The target is large ribosomal subunit protein uL4 from Campylobacter curvus, and the binder is a nanobody.

Target sequence: MSKILVLNDKFENSGELELPASYAEVNPHNLYLYVKSYLAGMRANTAHTKSRAYVSGGGKKPWRQKGRGGARAGSTRTNVWVGGAVAFGPTNEKNYFQKVNKKQKRLALECALAQKAEAGKLFAVDSLAVESGKTKDAAKIIEALNLRDALIVKDLLDDKTLLAFRNMANCYVVDASEVNAYLVSVFSSVIVEKAVLQTITKEG

Starting nanobody: QLQLVESGGGLVQAGGSMRLSCAASGTIPIIEMGWHRQAPGKQRELVAKIILIVPEYDDSVKGRFTISRDNTKNTVYLQMNSLKVEDTAVYYCAAYIFPRPDEAYWGQGTQVTVSS

Predicted starting complex, target first:
Amino acid sequence: MSKILVLNDKFENSGELELPASYAEVNPHNLYLYVKSYLAGMRANTAHTKSRAYVSGGGKKPWRQKGRGGARAGSTRTNVWVGGAVAFGPTNEKNYFQKVNKKQKRLALECALAQKAEAGKLFAVDSLAVESGKTKDAAKIIEALNLRDALIVKDLLDDKTLLAFRNMANCYVVDASEVNAYLVSVFSSVIVEKAVLQTITKEG
Amino acid sequence: QLQLVESGGGLVQAGGSMRLSCAASGTIPIIEMGWHRQAPGKQRELVAKIILIVPEYDDSVKGRFTISRDNTKNTVYLQMNSLKVEDTAVYYCAAYIFPRPDEAYWGQGTQVTVSS
């Protein structure tokens, strides 16, 4: 049984939730391939920093097409450029995109979440906020849970919470659009706000 | 900062076995760990690496070497069996930490010498 440990507003264990049983049935090889591909893409992006600037050349070339993507290009390109810019997909002329299709990303995430839950390291909370903006207050949360490191997944990112965690090398704060199987796997524990958890688990 | 401390090297007879270990200090999330080796006059080469719990091996060591990781101790091990003279090298532990997957941290290396 893959259990999510529910935390109250004092970050004390106050219950359990279950992941869909199908998550634990995903072949772990899917997660491995996703993470391997993600790492290869990140390493390739570093090696091609100058050539990427050269290739991206501004908006003169791709935006002359009849597509309507101009107004939306920023959000779409941001996702592709940040997380999966080297994905192998039809949108790149050389097919060197490290773009994993939606099904593969989903299966990898399900597997990663199930593995974290099996280890007793997947936590759900109504809200995680550090209103002071102070790193010592963020650190108290992690210390109270006796965690070595944590990925924190929030519904809405707020500046004070981001500031509080910014100087902690063992924590990383993302929202639902940034969370992926790589991040879930790299951190030994994951703390998710319930709103995001409900969105990503498809409780249909 | 991350520090890597290797142990376990030394002199061993061909056909013998040896176990290397590498402990990583700190709480920084580690993306990948592995072992590389460098024989005199040669380039450093990958021996084995572990991503999540899945090992990968250079063809020259498959079936003889086993890499494993204890995530609770942030420690990686290399069990080397059926050692050959060709395995003689300085063995380096490598770790890649979040968020920089392209920048490796290296141990100081441990000498493995296989005598015929």
């Amino acid at each position: 049984m893959s259990k999510i440990l529910v935390l109250n507003d004092k970050f004390e264990n106050s219950g359990e939730l279950e992941l869909p049983a199908s998550y634990a049935e995903v072949n772990p090889h899917n997660l491995y391939l996703y993470v391997k591909s993600y790492l290869a893409g990140m390493r390739a992006n570093t090696a091609h920093t100058k050539s990427r600037a050269y290739v991206s050349g501004g908006g003169k070339k791709p935006w002359r097409q009849k597509g309507r993507g101009g107004a939306r290009a920023g959000s779409t390109r941001t996702n592709v450029w940040v997380g999966g810019a080297v994905a192998f997909g039809p949108t790149n002329e050389k097919n060197y995109f490290q773009k994993v299709n939606k099904k593969q990303k989903r299966l990898a995430l399900e597997c990663a979440l199930a593995q974290k839950a099996e280890a007793g390291k997947l936590f759900a909370v109504d809200s995680l906020a550090v209103e002071s903006g102070k790193t010592k207050d963020a650190a108290k949360i992690i210390e109270a849970l006796n965690l070595r490191d944590a990925l924190i997944v929030k519904d809405l990112l707020d500046d004070k919470t981001l500031l509080a965690f910014r100087n902690m090398a063992n924590c990383y704060v993302v929202d639902a659009s940034e969370v992926n199987a790589y991040l879930v796997s790299v951190f030994s524990s994951v703390i998710v706000e319930k709103a995001v958890l409900q969105t990503i688990t498809k409780e249909g | 900062q991350l520090q890597l401390v290797e142990s376990g090297g030394g002199l061993v007879q061909a056909g013998g076995s040896m176990r290397l270990s590498c402990a990583a200090s700190g709480t920084i999330p580690i993306i990948e760990m592995g072992w590389h080796r460098q024989a005199p006059g040669k380039q450093r080469e990958l021996v084995a690496k572990i991503i999540l719990i899945v090992p990968e091996y250079d063809d020259s060591v498959k079936g003889r070497f086993t890499i494993s990781r204890d995530n609770t101790k942030n420690t990686v091990y290399l069990q080397m069996n059926s050692l050959k003279v060709e395995d003689t090298a300085v063995y380096y532990c490598a770790a890649y930490i979040f968020p920089r997957p392209d920048e490796a941290y290296w141990g100081q290396g441990t000498q493995v010498t296989v005598s015929s």

The target site has a largely hydrophobic helical surface, including Leu31, Tyr32, Val35, Leu39, Tyr182, Leu183 and Val186. Strands and loops add Arg148, Asp149, Ala169, Asn170, Tyr172 and Phe187. Numbering is sequential along each chain, without an antibody scheme. Every structure and effect described here comes from computational prediction, not measurement. Each mutant is compared with its parent, the best design so far.

## Mutant 1: F98I

F98I, in CDR3, is predicted to be very harmful. The parent's Phe98 rests against target Tyr172, Tyr182, Leu183, Val186 and Phe187, whereas the mutant cannot be placed reliably. A smaller, branched side chain probably cannot replace a flat ring among these aromatics.

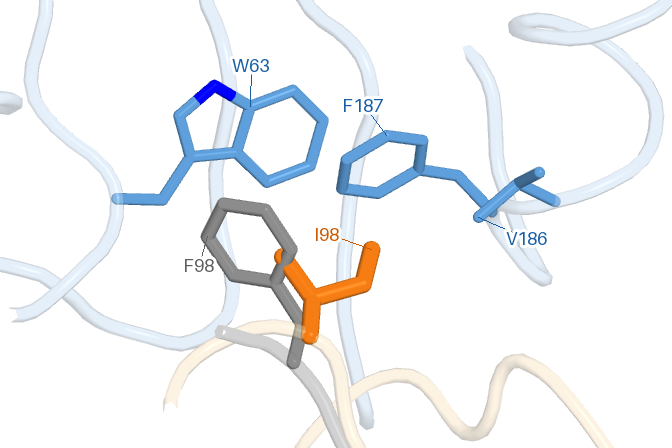
F98I near target Trp63, Val186 and Phe187, with the old side chain overlaid in gray, the new in orange and the target in blue. Only one of the repeated predictions is pictured each time, with dashes for its possible hydrogen bonds; the text counts only contacts that most of the models share.

## Mutant 2: F98M

F98M is also expected to hurt badly. Methionine still reaches target Tyr172, Leu183 and Phe187 but loses Tyr182 and Val186. The binder shifts, gaining some helix contacts while its Thr27 and Ile28 leave the target loops. Hydrophobicity alone seems insufficient here.

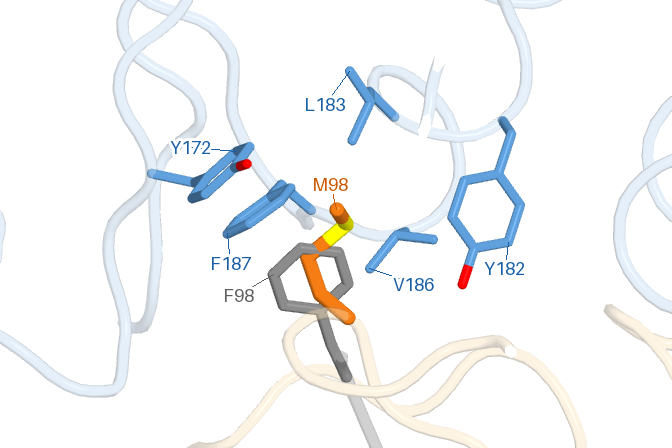
F98M among target Tyr172, Tyr182, Leu183, Val186 and Phe187.

## Mutant 3: D102L

The CDR3 change D102L is predicted to be harmful. A hydrogen bond to target Thr46 gives way to packing against Thr46 and Pro62. The binder moves and gains framework contacts, but its Pro29, Leu52 and Glu56 lose contacts with the helices, which may explain the cost.

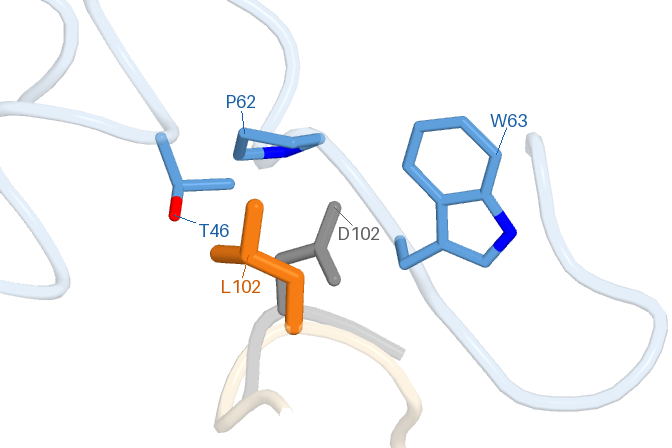
D102L beside target Thr46, Pro62 and Trp63, with the parent overlaid.

## Mutant 4: I51Q/E56W/P101D

Together, I51Q/E56W/P101D are predicted to be harmless, with no gain. In CDR2, Gln51 keeps target Leu39 and adds a hydrogen bond to target Tyr54, while Trp56 trades polar links to target Tyr32 and Lys36 for Trp81 and Val82. In CDR3, Asp101 leaves target Met42 and Arg43 and forms a salt bridge with Arg64. Gains and losses may cancel in the shifted pose, and the parent stays.

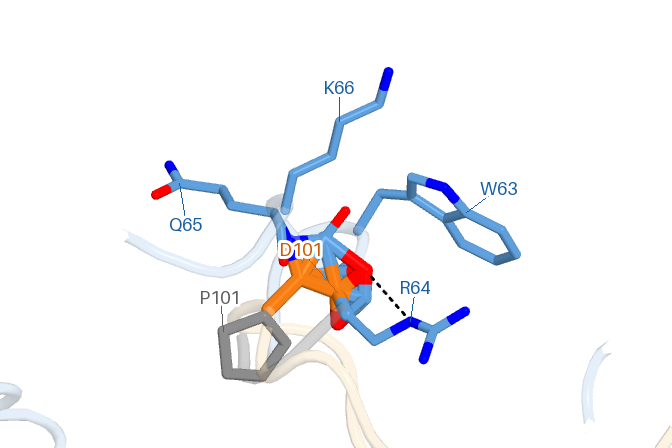
P101D beside target Trp63, Arg64, Gln65 and Lys66, with the parent overlaid.

## Mutant 5: V54Y

V54Y, in CDR2, is expected neither to help nor to hurt. Both side chains lie against target Tyr32, so the larger ring finds no additional partner. Nearby, binder Leu52 exchanges target Leu31 for Val186. Valine is retained.

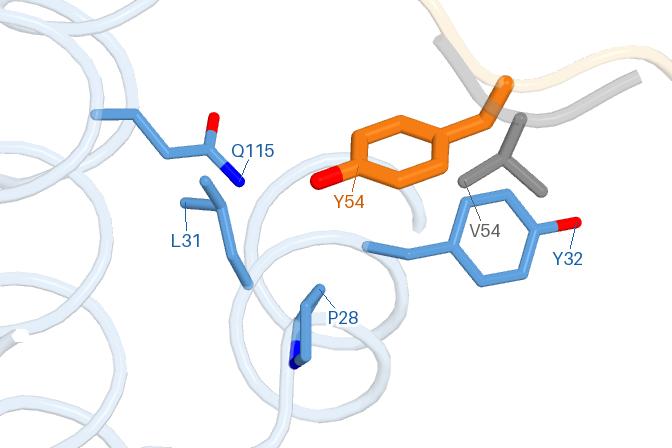
V54Y near target Pro28, Leu31, Tyr32 and Gln115.

## Mutant 6: I51E/P99F/A104V

I51E/P99F/A104V is predicted to be helpful and becomes the parent. The binder adopts a different pose. Its Pro99 only grazes target Met42, whereas Phe99 lies against Ala169 and Tyr172. Glu51 keeps target Leu39 and adds a salt bridge to Arg43, while CDR3 position 104 has no stable contact before or after. Another aromatic ring in CDR3 plausibly suits this patch, but the credit cannot be divided among the changes.

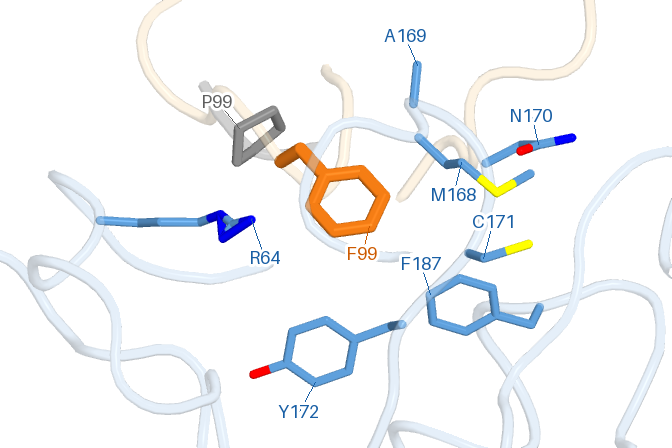
P99F near target Ala169, Tyr172 and Phe187, with the parent overlaid.

## Mutant 7: Y96V

Y96V, in CDR3, is expected to help slightly and is carried forward. Neither residue touches the target consistently. The pose shifts, but the contacts do not explain the gain.

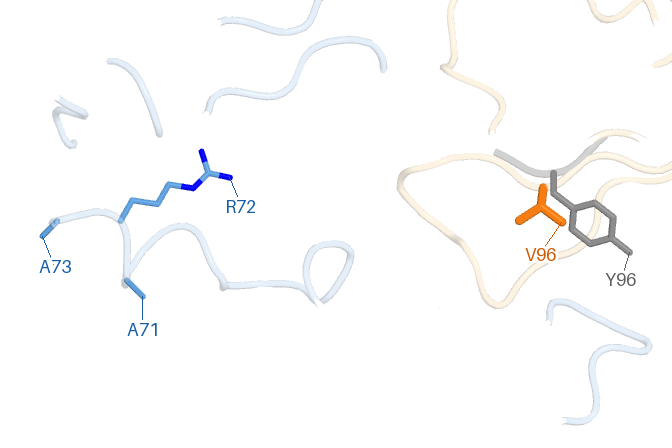
Y96V with target Ala71, Arg72 and Ala73.

## Mutant 8: L52V

The CDR2 change L52V is predicted to be harmless but no improvement, so leucine stays. Valine reaches the same target residues, Val35, Tyr182, Ser185 and Val186, suggesting that a shorter aliphatic side chain covers this patch adequately.

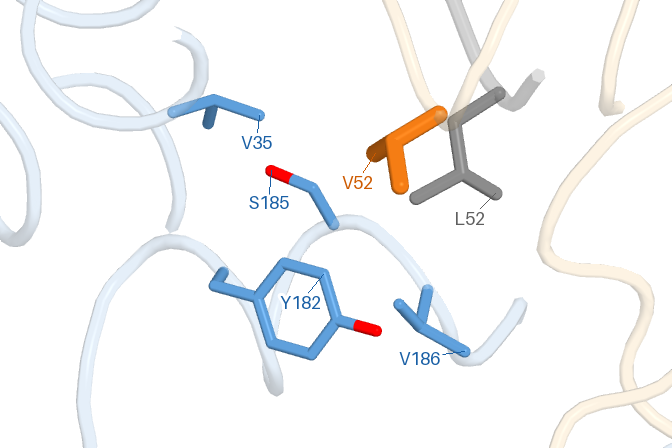
L52V against target Val35, Tyr182, Ser185 and Val186.

## Mutant 9: T27Y

A neutral effect is predicted for T27Y, in CDR1, and the parent is unchanged. Tyrosine sits against target Arg148 and Asn170, as threonine does. This polar edge appears to accept extra bulk without rewarding it.

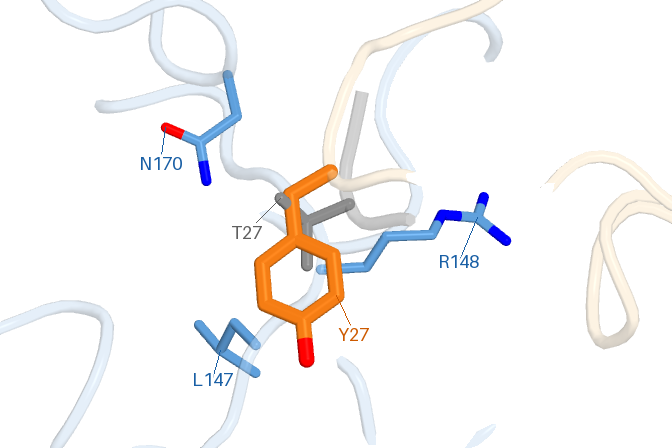
T27Y beside target Leu147, Arg148 and Asn170.

## Mutant 10: P29V/E51I/I53V

P29V/E51I/I53V is expected to hurt considerably. In CDR1, Val29 keeps proline's target partners, Asp149, Asn170 and Phe187, and adds Val186. In CDR2, Ile51 retains target Leu39 without the salt bridge, and Val53 holds target Tyr32 but loses Leu31 and Val35. Thinner helix packing or a looser CDR1 could be responsible, though no change is isolated.

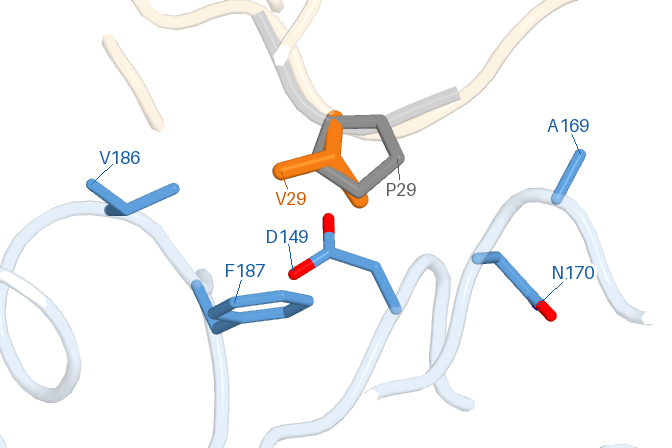
P29V near target Asp149, Asn170, Val186 and Phe187, with the parent overlaid.

## Mutant 11: E51Q

E51Q is predicted to be slightly helpful and is kept in the new parent. Glutamine stays against target Leu39 and gives up the salt bridge to Arg43. That charge pair therefore looks dispensable, perhaps because a neutral amide is easier to place beside a hydrophobic residue.

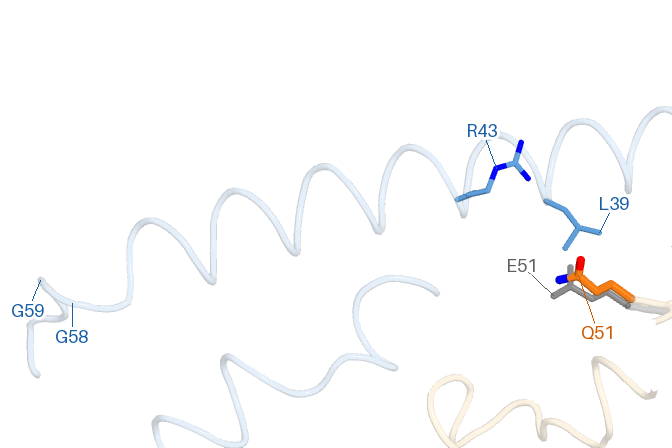
E51Q near target Leu39, Arg43, Gly58 and Gly59.

## Mutant 12: Q51Y

Q51Y is expected to make little difference, and glutamine remains. Tyrosine reaches beyond target Leu39 to Val35, Met42, Ala73 and Tyr182, hydrogen bonding to the last. However, binder Val54 loses target Leu39, and binder Lys49 approaches the similarly charged target Arg43. These costs may offset the broader packing.

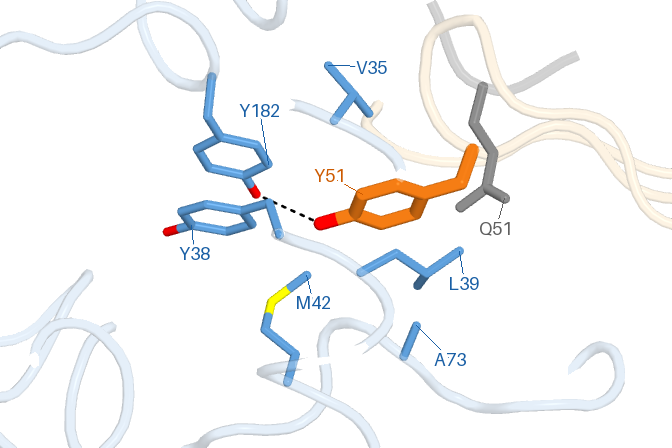
Q51Y among target Val35, Leu39, Met42, Ala73 and Tyr182.

## Mutant 13: P29H/F98I/F99T

The combination P29H/F98I/F99T is predicted to be very harmful. In the parent, these positions cover the target surface around Asn170, Tyr172 and Phe187. The mutant has no dependable pose. This echoes F98I alone, which may be enough to explain it, so the effects of the other changes remain unclear.

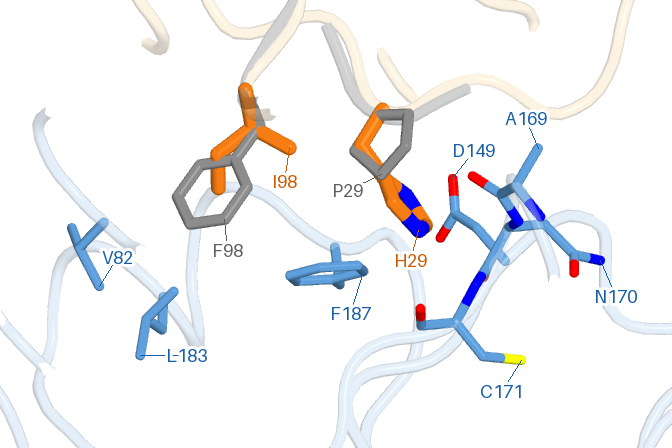
P29H/F98I near target Asp149, Asn170, Leu183 and Phe187, with the parent overlaid.

## Mutant 14: T27Y/L52Q/I53F

T27Y/L52Q/I53F is expected to hurt. Binder Tyr27 and Phe53 keep their predecessors' partners, but Gln52 loses target Val35 and Ser185, and binder Val54 also leaves Val35. Since T27Y alone is neutral in an earlier parent, suspicion falls on CDR2: a polar amide on a hydrophobic patch, an oversized ring, or both.

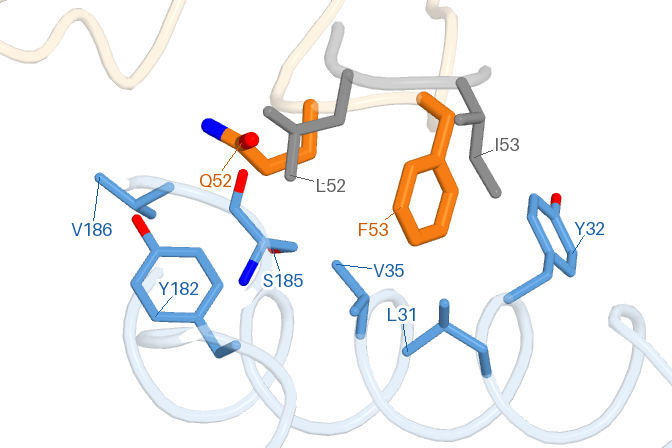
L52Q/I53F against target Leu31, Tyr32, Val35, Tyr182, Ser185 and Val186.

## Final design

The best design is mutant 11, which carries I51Q/Y96V/P99F/A104V relative to the start. Together these changes are predicted to be very helpful, and the interface is modelled with confidence.

Final nanobody: QLQLVESGGGLVQAGGSMRLSCAASGTIPIIEMGWHRQAPGKQRELVAKIQLIVPEYDDSVKGRFTISRDNTKNTVYLQMNSLKVEDTAVYYCAAVIFFRPDEVYWGQGTQVTVSS

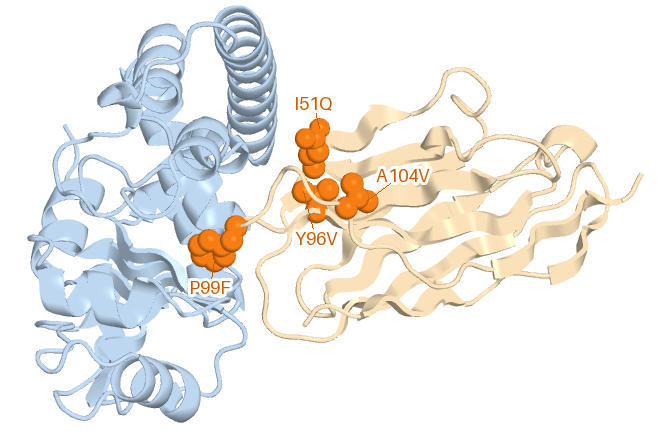
The final complex, with the target pale blue, the binder pale orange and the I51Q/Y96V/P99F/A104V side chains as orange spheres.

## What the target wants

The predictions favor aromatic residues in CDR3. Binder Phe98, against target Tyr172, Leu183, Val186 and Phe187, is the clearest requirement. Phe99 extends that packing to target Ala169, although its benefit is seen only alongside other changes. Valine is slightly preferred to tyrosine at position 96, for unclear reasons.

On the target helices, the predictions favor aliphatic CDR2 residues: leucine or valine at 52, with Ile53 and Val54 alongside. Position 51 needs no charge, as glutamine edges out glutamate and tyrosine does about as well as glutamine. In CDR1, Pro29 and Ile31 cover target Phe187 and Val186 respectively. Position 27 accepts threonine or tyrosine beside target Arg148, which framework Asn71 and Asn74 also touch.

The predictions argue against isoleucine or methionine at binder position 98 and, in the starting pose, leucine at 102. Replacing Pro29, resizing Ile53 or making position 52 polar also looks risky, though that evidence comes only from combined changes. Extra bulk at 27, 51 or 54 brings no predicted gain.